Engineer: The binder covers a helix and a neighbouring strand on a putative bacterial pterin-4-alpha-carbinolamine dehydratase.

The target sequence is: MKFTIEEIKDRLKRLEGWAYDEQGDRIWREFKFKNFREAMAFVLKVAFESEKVDHHPDILIEYNRVKIYLRTHSLNGVTEKDFNLAEKIEGIFGAG

The starting minibinder, 64 residues long, is: SEEQERELQEAIEKVLAAVDAVAGSSREEQFETLAQAMRTELKRVGVRASVIKEPGKILIIFSQ

The two are predicted to dock like this:
Amino acid sequence: MKFTIEEIKDRLKRLEGWAYDEQGDRIWREFKFKNFREAMAFVLKVAFESEKVDHHPDILIEYNRVKIYLRTHSLNGVTEKDFNLAEKIEGIFGAG
Amino acid sequence: SEEQERELQEAIEKVLAAVDAVAGSSREEQFETLAQAMRTELKRVGVRASVIKEPGKILIIFSQ
């Protein structure tokens, strides 16, 4: 079930660095890396995790900066799956 | 699983090797090489995604 804007904002209080894009009805965060190589390793790790849980972000790569965008297309909004994957992505970033 | 981790490490190594091979080229050429390498490795491991290269950017959009 998709979240209301209020529910999204409430959940974002506990997910530092993530923001709500109201225009696209999605949550997102930019991740910065020391170099292009580390950014690419991160993107691949995210892609593999996304396939494992069968829920996928959109990914924008600008050299050493990576923006991850999450929404649930089938429900045309943000759901718990988006926040669950965002937390897994945080784990990937923190490990690396 | 151990197989998944090995495939991930292999994909990382292959993408990075491809980009290293063109390290002396322009950033745009490096992005083109990255986009092709990403397409190849994601396809090899069965991940359905579109890898779209634009000036200074690479977009990865997964099938839902």

What does that surface offer?

Analyst: The target helix presents nonpolar F36, M40, L44 and F48, bordered by charged R37, K45, E51 and K52. Two binder helices lie against it, while a binder strand forms backbone hydrogen bonds with target I59 and I61. All the structures and outcomes here are computed predictions, untested by experiment.

Engineer: What does F31L do, in the binder's second helix?

Analyst: It scores above the start and becomes the reference, the design on which the next replacement is made. Phenylalanine touches target F36 and Y63, whereas leucine keeps only F36. The smaller side chain may fit more comfortably, but the contacts alone don't explain the gain.

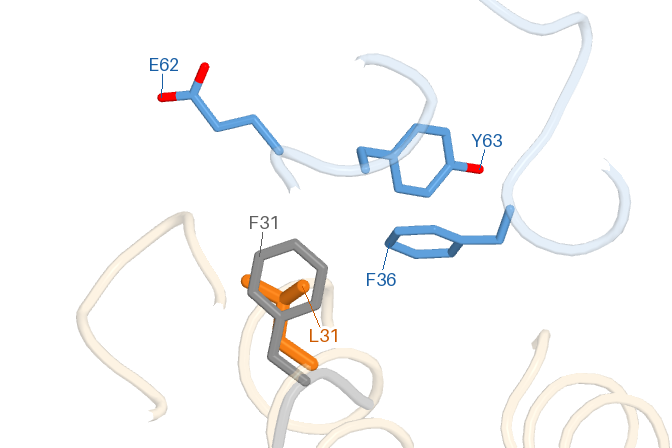
F31L is shown with the old side chain in gray, the new one in orange, and target F36, E62 and Y63 in blue. Here and below, any dashes link polar atoms that lie close in one sampled model; only those that persist from model to model count as bonds in the text.

Engineer: And V45M, farther along that helix?

Analyst: It scores level with the reference, so valine stays. Either side chain rests on target F48. In the binder's first helix, Q4 picks up that ring while E7 and A11 lose it, suggesting a rearrangement with no net benefit.

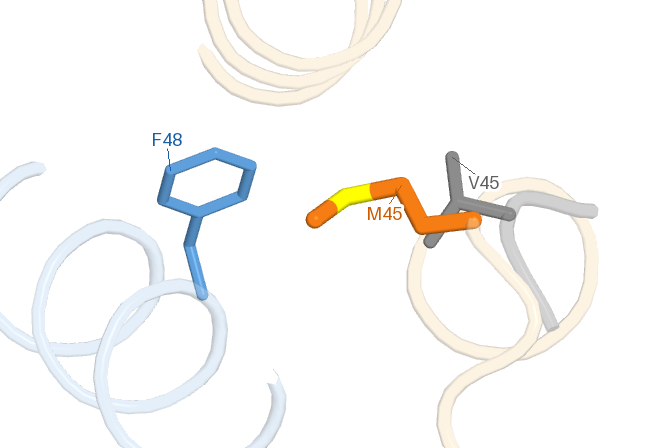
V45M is shown beside target F48.

Engineer: What about L8Y, in the first helix?

Analyst: It is predicted to bind far more tightly and is carried forward. Leucine lies against target L44, K45 and F48; tyrosine keeps F48 and reaches K52. Binder E5 also gains a salt bridge to target K52, and binder I12 shifts from target K45 to F48, though some packing elsewhere is lost. The broad ring plausibly suits a phenylalanine beside a lysine's carbon chain, and the salt bridge may contribute.

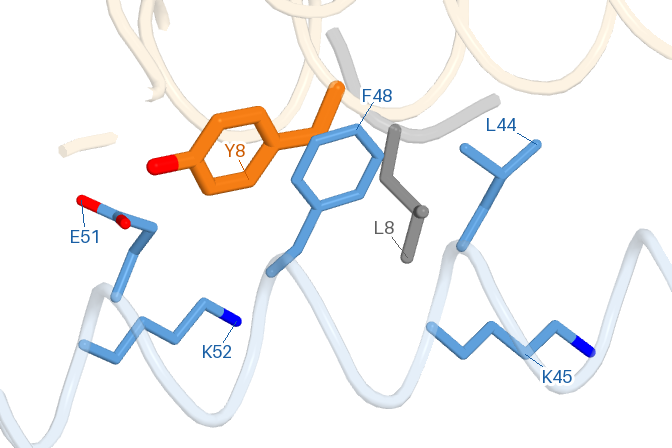
L8Y is shown with target L44, K45, F48, E51 and K52.

Engineer: Back in the second helix, how does L31R fare?

Analyst: It scores below the reference, and leucine stays. In the current model, leucine touches both target F36 and Y63, while arginine holds no consistent contact. A flexible, charged chain seems poorly matched to this aromatic patch.

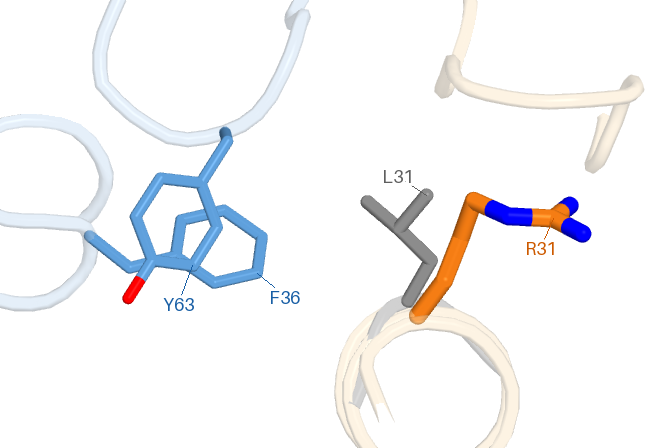
L31R is shown near target F36 and Y63.

Engineer: What happens with L42F, in the same helix?

Analyst: Predicted binding tightens, making this the new reference. Leucine reaches only target F48, but phenylalanine spans L44, A47 and F48, and binder M38 regains contact with target L44. Alanine's tiny side chain probably leaves a hollow that the larger ring can cover.

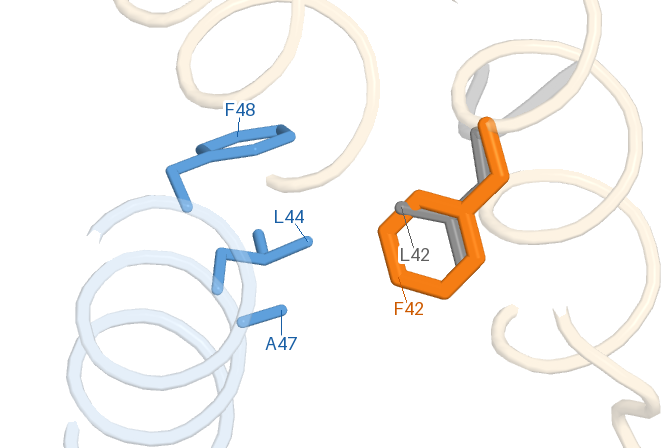
L42F is shown with target L44, A47 and F48.

Engineer: And I12T, in the first helix?

Analyst: The design scores about the same, so isoleucine remains. It touches target L44 and F48, whereas the smaller, more polar threonine keeps only L44. Binder L16 gains target L44 as binder M38 loses it, which may partly compensate.

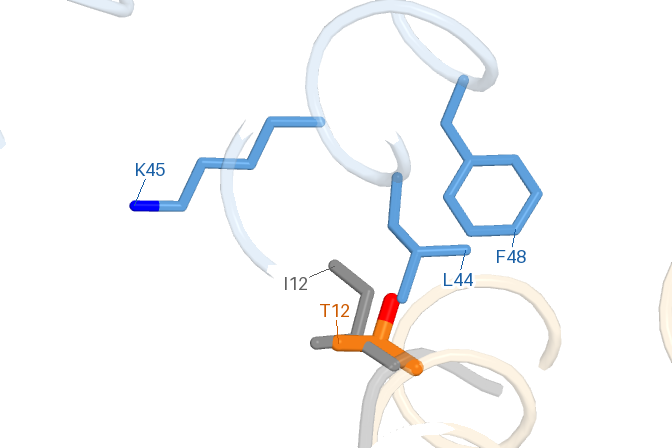
I12T is shown with target L44, K45 and F48.

Engineer: What does V19L do, two turns along?

Analyst: Predicted binding is essentially unchanged, and valine stays. Leucine preserves valine's contact with target F36 and adds R37. Meanwhile, binder Q30 loses its contacts with target F36 and Y63, including a hydrogen bond to Y63, so gains and losses may cancel.

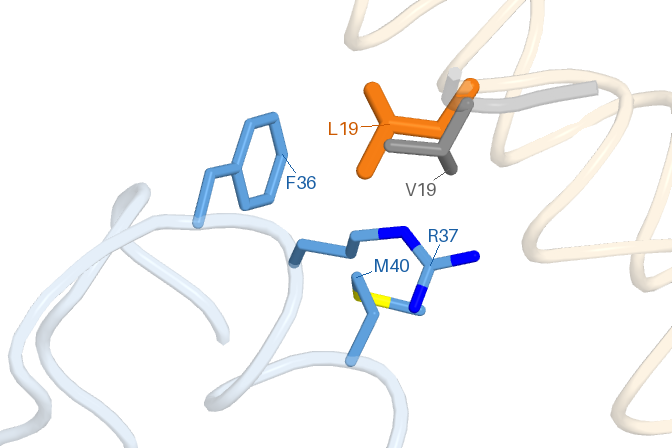
V19L is shown with target F36, R37 and M40.

Engineer: How about V47H, in the loop after the second helix?

Analyst: It is predicted to bind more weakly and is dropped. Valine sits against target F48 and E51. Histidine keeps both, adds target A47 and hydrogen-bonds to E51. However, binder F42 loses target L44 and A47, and binder F62 also loses A47. The bulkier ring may gain its contacts by displacing more useful ones.

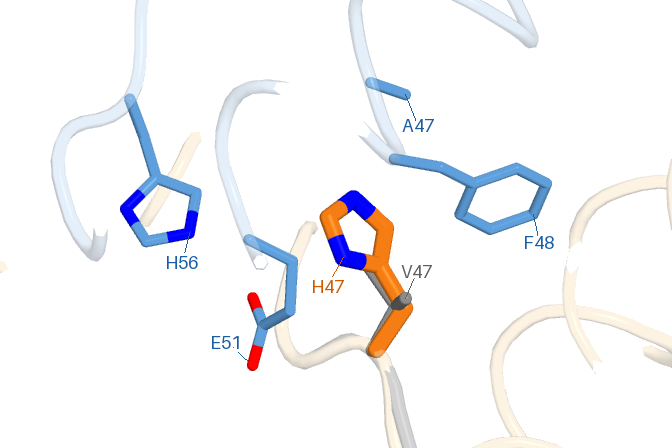
V47H is shown with target A47, F48, E51 and H56.

Engineer: And L59F, on the binder's pairing strand?

Analyst: It scores on a par with the reference and is not kept. Leucine only grazes target I59, while phenylalanine leans on target L60. That extra packing apparently adds little to strands already joined through their backbones.

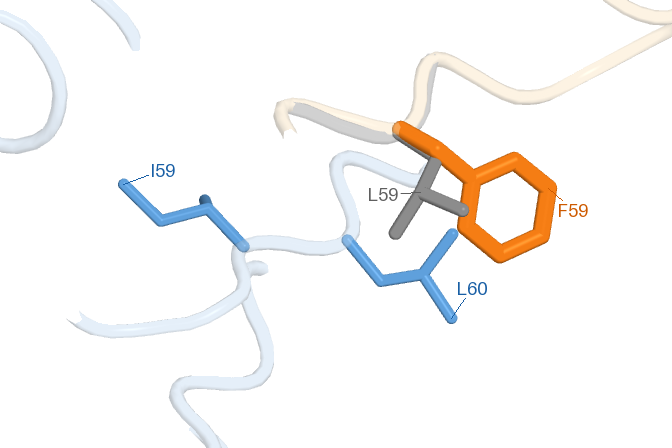
L59F is shown beside target I59 and L60.

Engineer: What comes of R27W, early in the second helix?

Analyst: This step scores below the reference, so arginine stays. Arginine lies against target Y63, and tryptophan reaches both Y63 and F36, while binder Q30 loses its packing and hydrogen bond there. Crowding is possible, but V19L loses those same Q30 contacts without penalty, so their loss is not a full explanation.

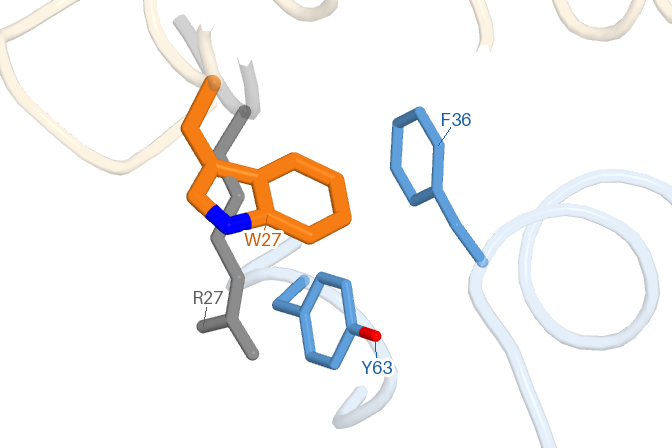
R27W is shown with target F36 and Y63.

Engineer: Returning to the first helix, what about I12L?

Analyst: It makes no appreciable difference to predicted binding, and the reference stands. Leucine keeps isoleucine's contact with target L44 and trades F48 for A41. Together with threonine, it suggests that this position accepts several shapes that reach L44.

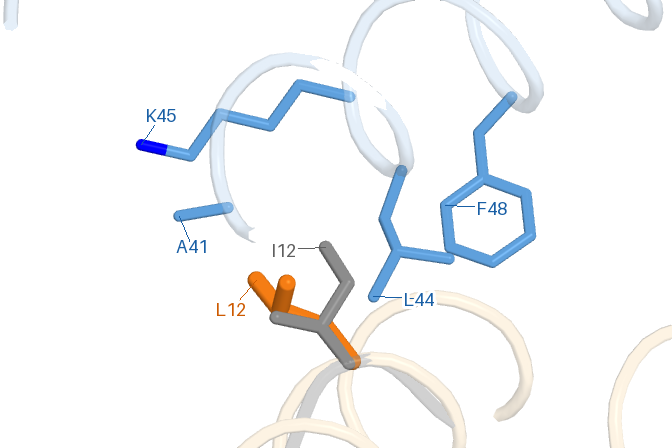
I12L is shown with target A41, L44, K45 and F48.

Engineer: And V47N, in the loop?

Analyst: It is predicted to bind far more weakly, so valine is retained. Where valine sits firmly against target F48 and E51, asparagine only brushes them and A47. Binder V45 also loses target F48, and binder F62 loses target I59. With histidine also scoring lower, I infer that a compact nonpolar side chain here supports the surrounding packing.

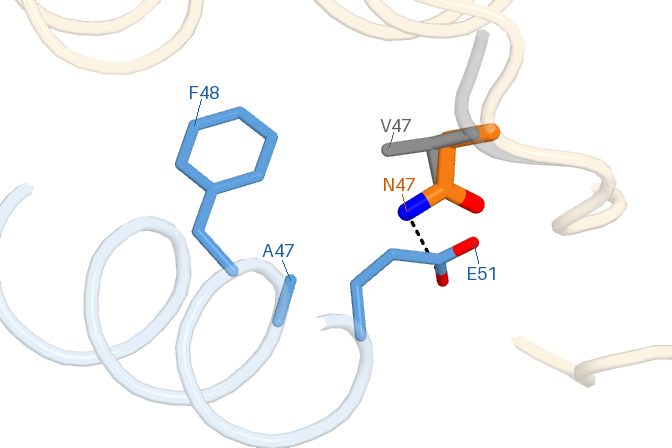
V47N is shown with target A47, F48 and E51.

Engineer: What does I61R do on the binder's strand?

Analyst: It scores much like the reference and is left out. Isoleucine scarcely reaches target D58, while arginine lies against it. Despite their opposite charges, no salt bridge appears, which may be why the closer contact brings no benefit.

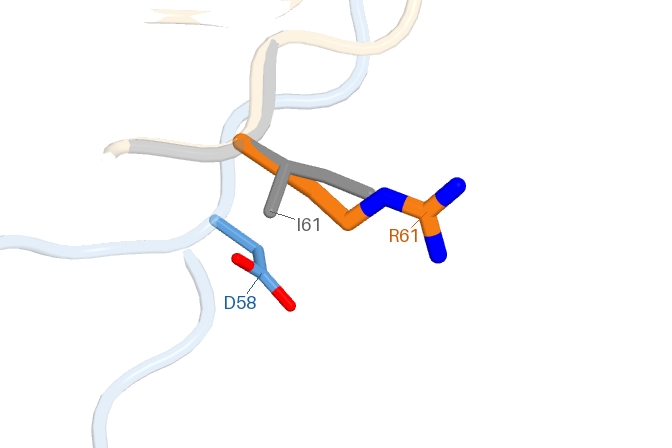
I61R is shown beside target D58.

Engineer: And K57M, on the same strand?

Analyst: Predicted binding holds steady, so lysine stays. Both side chains touch target L60, suggesting that lysine's carbon chain already supplies the packing methionine offers.

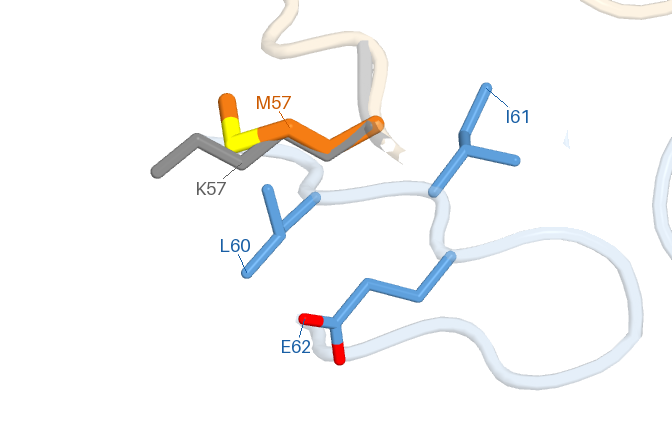
K57M is shown with target L60, I61 and E62.

Engineer: What about S63A, in the binder's tail?

Analyst: The two versions score alike, and serine remains. It has no stable target contact, and alanine merely skims target H56, so removing the hydroxyl probably changes little at the interface.

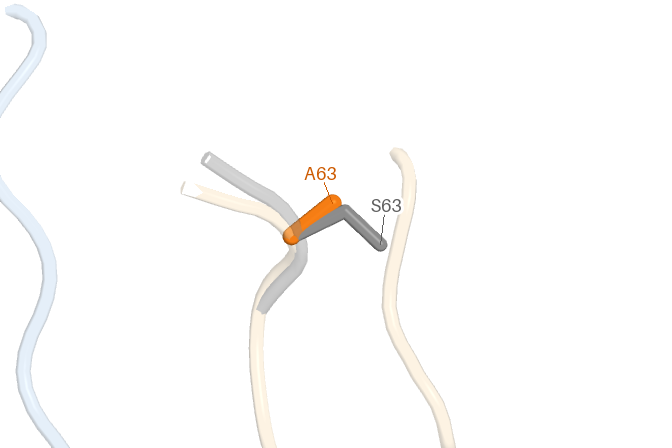
S63A is shown with no target residue close enough to draw.

Engineer: How does L16E fare, in the first helix?

Analyst: It scores about even with the reference and is not adopted. Leucine touches target R37, M40 and A41. Glutamate keeps the first two and forms a salt bridge with R37, while binder D20 stops packing against that arginine. The new charge pair may simply offset the lost packing.

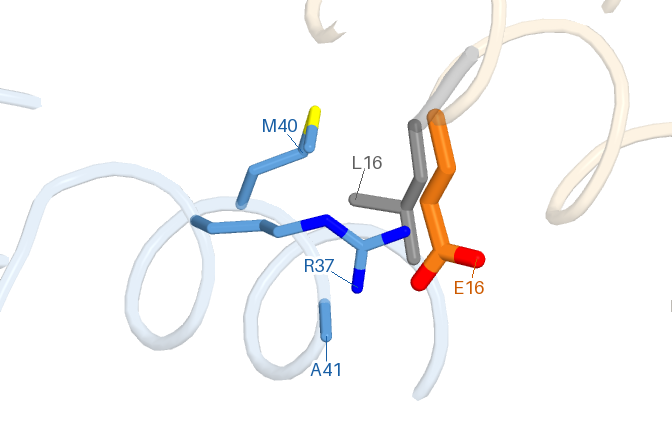
L16E is shown with target R37, M40 and A41.

Engineer: Which design ranks highest overall?

Analyst: The one carrying L8Y/F31L/L42F. It is predicted to bind far more tightly than the start, and its interface is modelled with confidence.

Its sequence is: SEEQEREYQEAIEKVLAAVDAVAGSSREEQLETLAQAMRTEFKRVGVRASVIKEPGKILIIFSQ

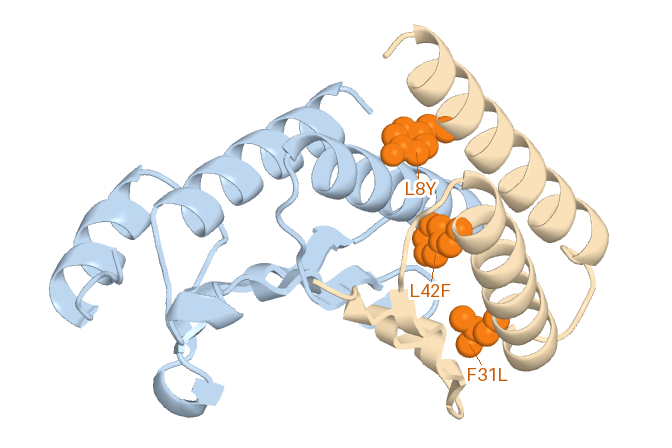
The whole complex is shown with the target in pale blue, the binder in pale orange and the L8Y/F31L/L42F side chains as orange spheres.

Engineer: What does this target want from a binder?

Analyst: The predictions favor aromatic side chains around target F48: tyrosine at binder position 8, reaching target K52, and phenylalanine at 42, covering target L44 and A47. They prefer compact, nonpolar valine at binder position 47 and leucine at 31, beside target F36.

The top design also pairs the backbones of binder I58 and I60 with target I61 and I59, sets binder F62 between the target's helix and strand, and bridges binder E5 and D20 to target K52 and R37, though no step varies those residues. Binder positions 12, 16, 19, 45, 57, 59, 61 and 63 tolerate the replacements tried without gaining from them.

The predictions argue against arginine at binder position 31, tryptophan at 27, and histidine or especially asparagine at 47. They also suggest weighing any new contact against what the neighbouring side chains lose.